User: The target is bacterial large ribosomal subunit protein uL23: MNKFDVIIKPLVTEKSMAEMENNKYTFQVAKNATKPEIKSAVEEIFNVKVEKVTTMNVRGKKKRQGATFGFTPSWKKAIVKLKEGSNTIEFFDSIQ

The starting nanobody is: EVQLVESGGGLVQPGGSLRLSCAASGFTFDRYHMSWVRQAPGKGLEWVAVISGAGKVTDYVDSVKGRFTISRDNAKKSLYLQMNSLRAEDTAVYYCARLPFPSPPLGGLLIDVRGQGTLVTVSS

In silico complex, binder last:
């Protein structure tokens, strides 16, 4: 898997922005991505040093589709903690 | 002021080679991911190649894999595209682009800054 395919998009919520004070950055990642793959992709793409990767499966949301209900697809979330002294991730600096 | 200036376009025969350059100014170049995108006559923008800020990770659209090489020189604040084995379908205006996030693009959501473009014509 190409490393650009591992990291799908940043997650910017009130909770994830608060976690940046603890040097933690949150992403949507490929559903089949492993913790080592996520670590390697984040380190090489953003030129940072990763201390820890935490992943979780996020359930799809219930939504209306005409007269019935469906669910949005489930997806994988990753919280990446950077080592002390690491560079920051530039995208997240622009939103803070 | 953020600026991207492309150069190196021109007329070339099929099978030929051309190297595009992009000079960047007004921002911390090595902190930004960069891309080459192109627009063929009468068509929309097509993503061609992407490179991470440090230059460690690259990717290409399938139609140019093995023929094109994206590279950067962060000391010179420059982005490059080496184009080999050129084909008529590679004829387009090529743009240097700065990316807000490094996911390979679908359309205009990719690009926060783009240069004026340089024309590449591949014709017998």
């Amino acid at each position: 898997m190409n490393k650009f395919d591992v990291i799908i998009k940043p997650l910017v919520t009130e909770k994830s922005m608060a976690e940046m004070e603890n040097n933690k950055y949150t992403f949507q990642v490929a559903k089949n991505a492993t913790k080592p793959e996520i670590k390697s992709a984040v380190e090489e793409i953003f030129n940072v040093k990763v201390e820890k990767v935490t992943t979780m499966n996020v359930r799809g949301k219930k939504k209306r589709q005409g007269a019935t209900f469906g669910f949005t697809p489930s997806w994988k979330k990753a919280i990446v903690k950077l080592k002390e002294g690491s560079n920051t991730i530039e995208f997240f600096d622009s939103i803070q | 002021e953020v600026q991207l200036v492309e150069s190196g376009g021109g007329l070339v025969q099929p099978g030929g080679s051309l190297r595009l350059s992009c000079a960047a100014s007004g921002f911390t170049f090595d902190r930004y991911h960069m891309s080459w995108v192109r627009q063929a006559p009468g068509k929309g923008l097509e993503w061609v190649a992407v490179i991470s800020g440090a230059g460690k990770v690259t990717d290409y659209v399938d139609s140019v894999k093995g023929r094109f090489t994206i590279s950067r020189d962060n000391a010179k604040k420059s982005l490059y595209l080496q184009m080999n084995s050129l084909r008529a379908e590679d004829t387009a205006v090529y743009y240097c682009a700065r990316l807000p996030f490094p996911s390979p693009p679908l359309g205009g959501l990719l690009i926060d800054v783009r240069g004026q473009g340089t024309l590449v014509t591949v014709s017998s």

Where do they meet?

Expert: The nanobody covers a hydrophobic patch around target Phe4, Ile45, Phe46 and Phe91, bordered by acidic residues. Numbering runs sequentially along each chain, without an antibody scheme. All structures and binding effects here are computed rather than measured, and may be mistaken.

User: Classify the effect of P105A in the nanobody: is binding increased, decreased or unchanged?

Expert: Increased, by prediction. Neither proline nor alanine at this CDR3 position touches the target steadily, so contacts don't explain the gain. This candidate becomes the reference, the best design so far, on which further substitutions are made.

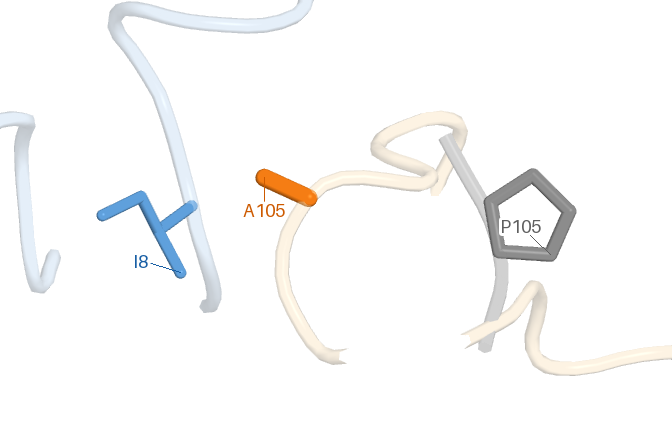
P105A near target Ile8, with the old binder laid onto the new pose, the old side chain gray, the new orange and target residues blue. The close-ups each come from a single predicted structure, whose polar contacts are dashed; a bond that most other predictions lack is treated as absent in the text.

User: What consequence does R31N with L106A have?

Expert: Predicted binding becomes much weaker. In the reference, CDR1 Arg31 forms salt bridges with target Glu90 and Asp93, while CDR3 Leu106 rests against target Ile8 and Lys9. The candidate has no reliable pose, and neither substitution can be blamed alone. Both are dropped.

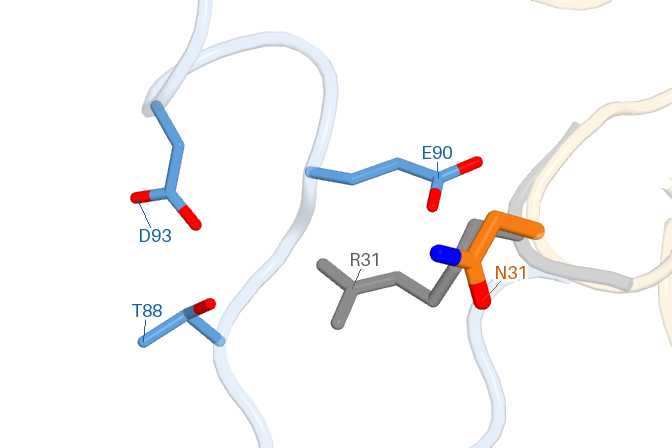
R31N beside target Thr88, Glu90 and Asp93.

User: Is Y32M with V57W worth pursuing?

Expert: No, it is predicted to bind far worse. CDR1 Tyr32 has no steady contact, whereas CDR2 Val57 fits against target Lys3, Phe4, Glu44 and Ile45. Tryptophan may be too bulky there, but with paired changes and no dependable pose, that is conjecture.

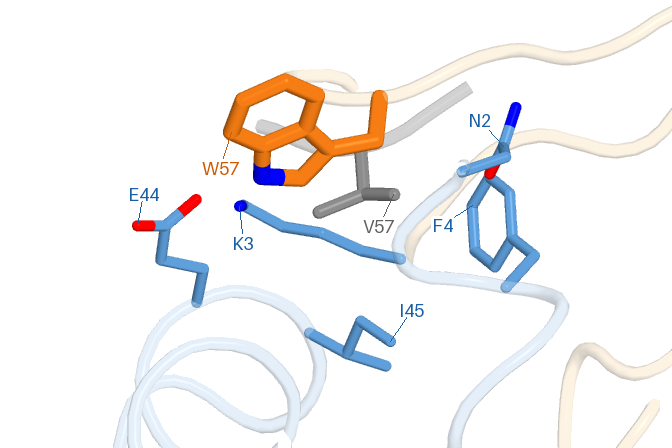
V57W among target Lys3, Phe4, Glu44 and Ile45.

User: Would you call R31Q a stronger or weaker binder?

Expert: Weaker, as modelled. Glutamine still lies against target Glu90 but loses arginine's salt bridges to it and Asp93, suggesting that the charge matters. Binder Ser52 also loses target Phe4, and binder Leu106 loses target Ile8. Arginine stays.

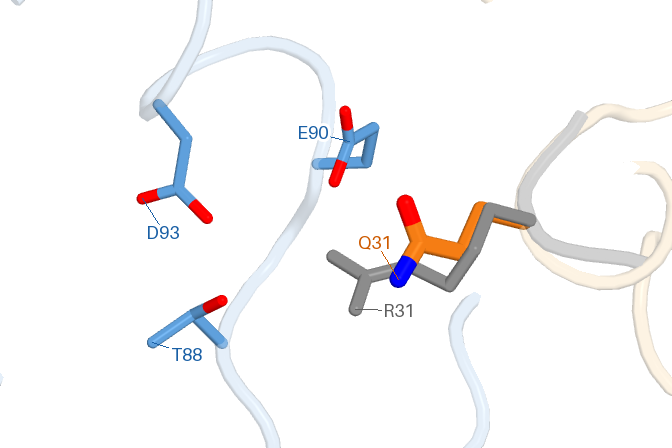
R31Q with target Thr88, Glu90 and Asp93.

User: Evaluate F101M: better binder, worse or equivalent?

Expert: Much worse, by prediction. CDR3 Phe101 nestles among target Ile7, Lys9, Pro10, Phe27, Phe46 and Phe91. Flexible methionine probably cannot replace a flat ring among these aromatics, and no convincing pose emerges. The reference stands.

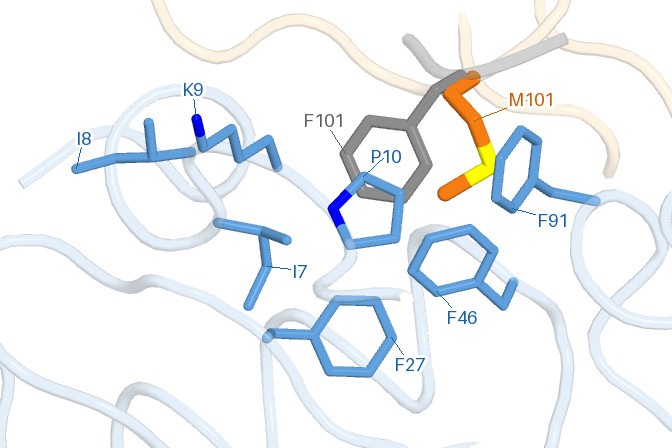
F101M among target Ile7, Pro10, Phe27, Phe46 and Phe91.

User: Compared with the reference, does G53L with L110D improve binding?

Expert: Yes, predicted binding improves. CDR2 Leu53 reaches target Phe46, where glycine has no steady contact, while CDR3 position 110 has none before or after. Binder His33 gains a hydrogen bond to the backbone of target Ile45. Binder Ser52, Lys56 and Val57 lose their links to target Phe4, Asn47 and Ile45, respectively. The added hydrophobic contact plausibly helps, but neither substitution is isolated. Both join the reference.

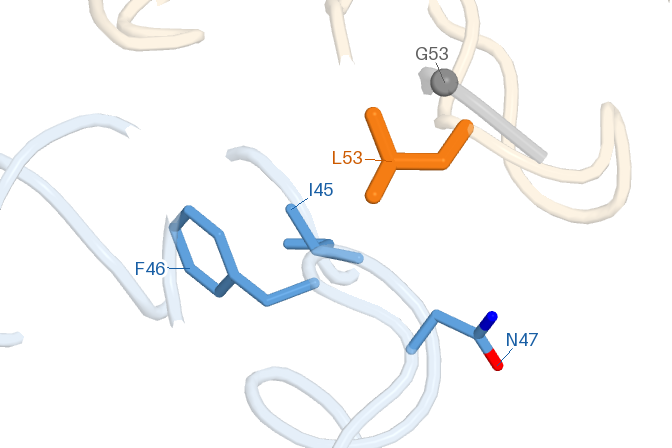
G53L beside target Ile45, Phe46 and Asn47.

User: Does S52W leave binding increased, decreased or unchanged?

Expert: Sharply decreased, in the prediction. CDR2 Ser52 sits against target Ile45, and with tryptophan the nanobody finds no settled position. The space is probably too tight for an indole ring, and serine stays.

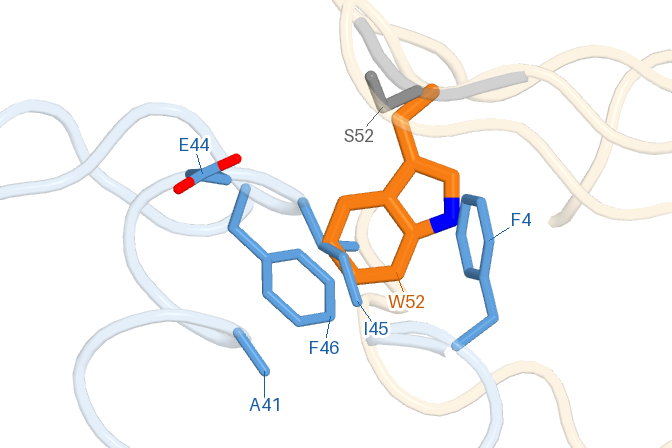
S52W laid onto the earlier design's pose, near target Phe4, Glu44, Ile45 and Phe46.

User: What does V57S do to binding?

Expert: Little; predicted binding is about the same. Valine touches target Lys3, Phe4 and Glu44. Serine keeps Phe4, loses Lys3 and hydrogen-bonds to Glu44, while binder Arg31 gains a salt bridge with target Asp93. Polar gains may offset the lost packing. The reference keeps valine.

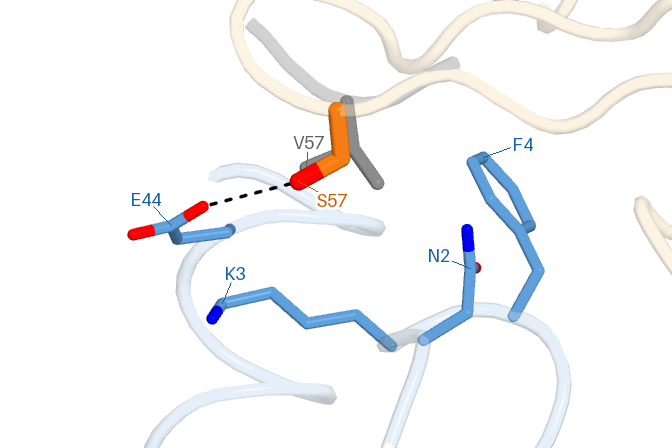
V57S with target Asn2, Lys3, Phe4 and Glu44.

User: Is the candidate with V57W and P102V worth pursuing?

Expert: No, its expected binding is far worse. In the reference, binder Val57 and CDR3 Pro102 both touch target Phe4, and the proline also meets target Phe46. The candidate cannot be placed reliably. Crowding or an altered loop shape could be responsible, and neither change is kept.

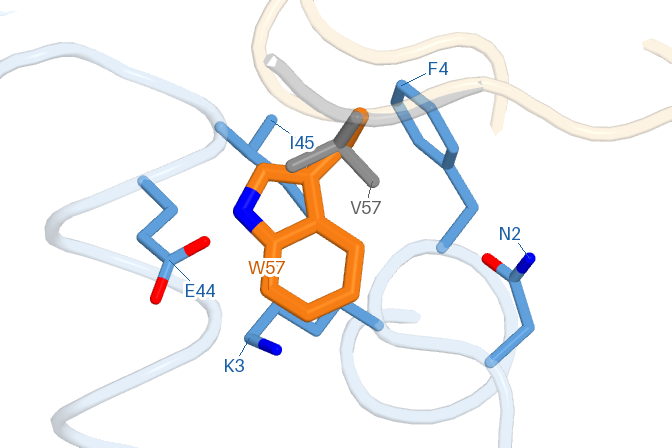
V57W laid onto the earlier design's pose, near target Lys3, Phe4 and Glu44.

User: Would V57H with F101R make a stronger or weaker binder?

Expert: Much weaker, as computed. No trustworthy pose remains to replace valine's contacts around target Phe4 or phenylalanine's in the aromatic pocket. Burying arginine's charge there is likely costly, though histidine may contribute. Both are discarded.

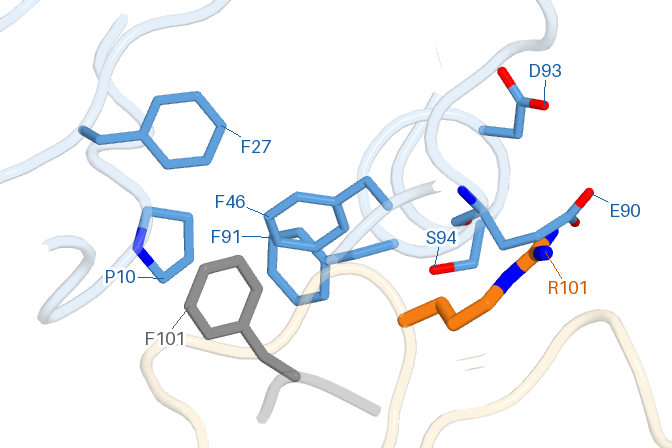
F101R laid onto the earlier design's pose, near target Phe27, Phe46, Phe91 and Asp93.

User: Evaluate Y32L: better, worse or equivalent?

Expert: A better binder, by prediction. Where tyrosine makes no lasting contact, leucine leans on target Glu90, and neighbouring binder Arg31 gains a salt bridge with target Asp93. The smaller side chain may let CDR1 settle against this acidic edge. Y32L enters the reference.

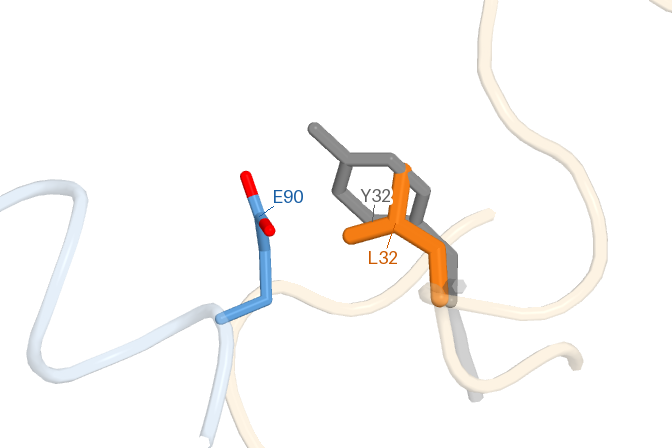
Y32L beside target Glu90.

User: Against that reference, does P102L improve binding?

Expert: No, modelled binding declines steeply. Leucine keeps proline's contact with target Phe4 but loses Phe46. Binder His33 and Ser103 lose their hydrogen bonds to the target backbone at Ile45 and Ile8, and binder Pro104 leaves target Phe4. Proline's rigid ring probably shapes the loop for these contacts, and it stays.

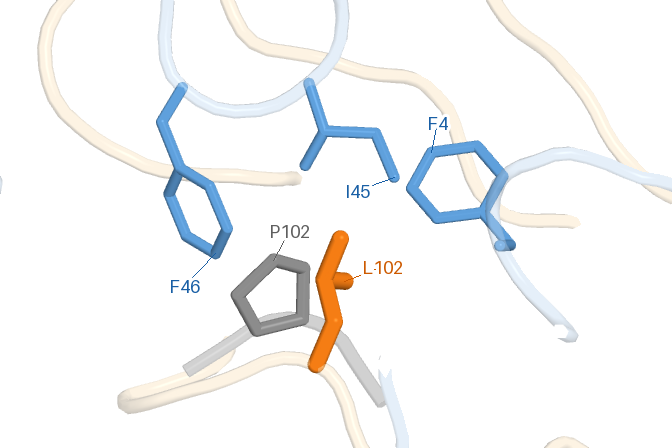
P102L with target Phe4, Ile45 and Phe46.

User: Classify binding after R31G: increased, decreased or unchanged?

Expert: Predicted to be greatly decreased. Arginine hydrogen-bonds to target Thr88 and pairs with Glu90 and Asp93, whereas glycine only grazes Glu90. Binder Leu53 also loses a contact with target Asn47. Removing reach as well as charge may explain the large drop. The reference is unchanged.

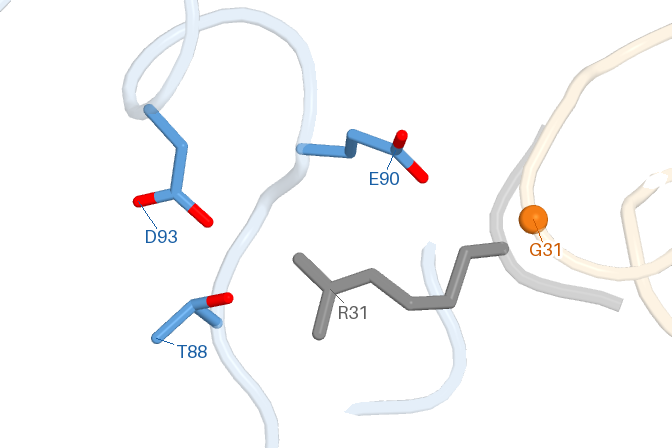
R31G near target Thr88, Glu90 and Asp93.

User: What consequence does F101T have?

Expert: Binding is expected to become far weaker. The candidate has no well-defined pose, presumably because small, polar threonine cannot fill the pocket that phenylalanine occupies between target Phe27, Phe46 and Phe91. It is set aside.

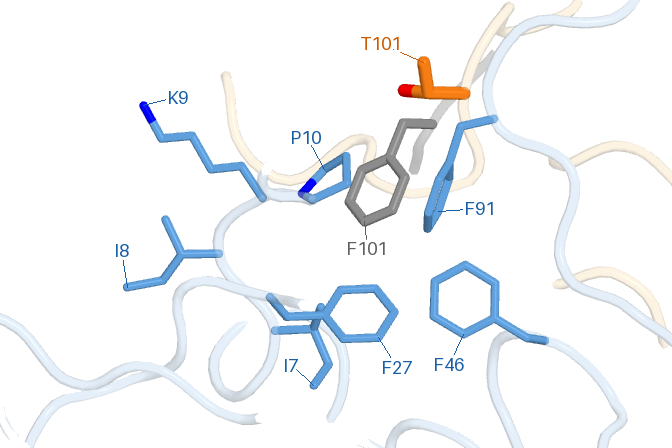
F101T among target Pro10, Phe27, Phe46 and Phe91.

User: Is F101H worth pursuing?

Expert: No, it binds far worse in the prediction. Histidine retains target Pro10 and Phe91 but loses Ile7, Lys9, Phe27 and Phe46, and binder Leu53 parts from target Asn47. A smaller, more polar ring apparently isn't enough, so the reference holds.

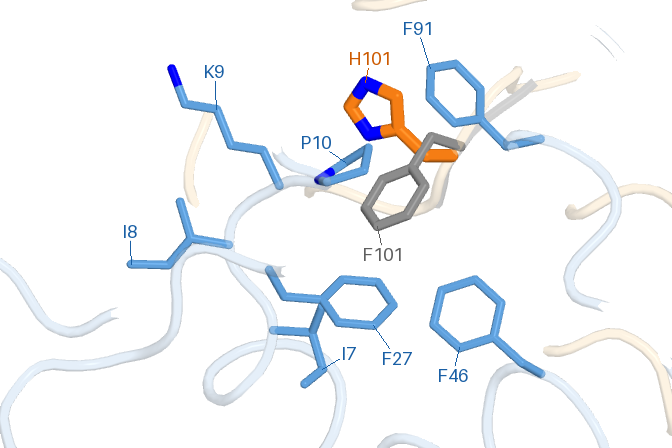
F101H with target Ile7, Pro10, Phe27, Phe46 and Phe91.

User: Would you call F101L stronger or weaker?

Expert: Far weaker, as modelled. Of phenylalanine's contacts, leucine keeps only target Pro10 and Phe91, and binder Ser103 loses its hydrogen bond to the backbone of target Ile8. Hydrophobicity seems insufficient without the ring's size and shape. Phenylalanine stays.

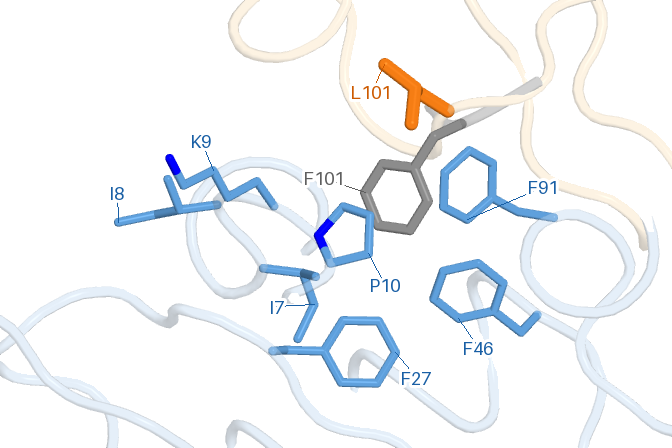
F101L amid target Ile8, Pro10, Phe27, Phe46 and Phe91.

User: Which design is best overall?

Expert: The one carrying P105A, G53L, L110D and Y32L, which is predicted to bind far better than the start. Its interface is confidently modelled, and binder Ala105 now touches target Ile8.

Its sequence is: EVQLVESGGGLVQPGGSLRLSCAASGFTFDRLHMSWVRQAPGKGLEWVAVISLAGKVTDYVDSVKGRFTISRDNAKKSLYLQMNSLRAEDTAVYYCARLPFPSPALGGLDIDVRGQGTLVTVSS

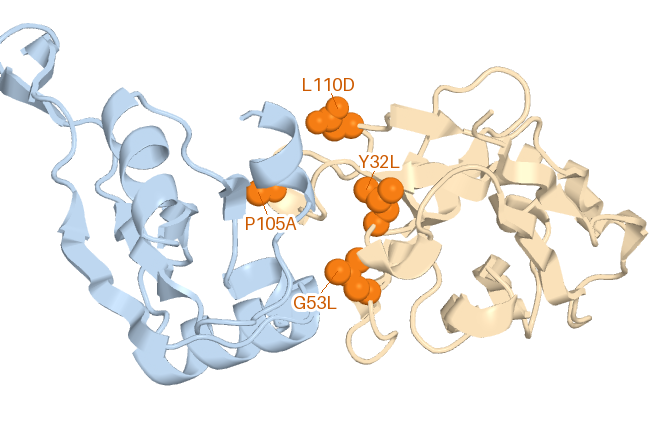
The final complex, with the target pale blue, the binder pale orange and side chains that differ from the start as orange spheres.

User: What does this target want from a binder?

Expert: The predictions favor phenylalanine at binder position 101 to fill the aromatic pocket, proline at 102 against target Phe4 and Phe46, and arginine at 31 facing target Glu90 and Asp93. Binder His33 and Ser103 supply hydrogen bonds to the target backbone.

Around that core, they favor binder Leu32, Ala105, and Leu53 together with Asp110, with compact side chains in CDR2: serine at 52, and valine or serine at 57. They argue against replacing binder Phe101 or Pro102, removing the charge at 31, or placing tryptophan at 52. Large rings at 57 are also suspect, though they appear only alongside other substitutions.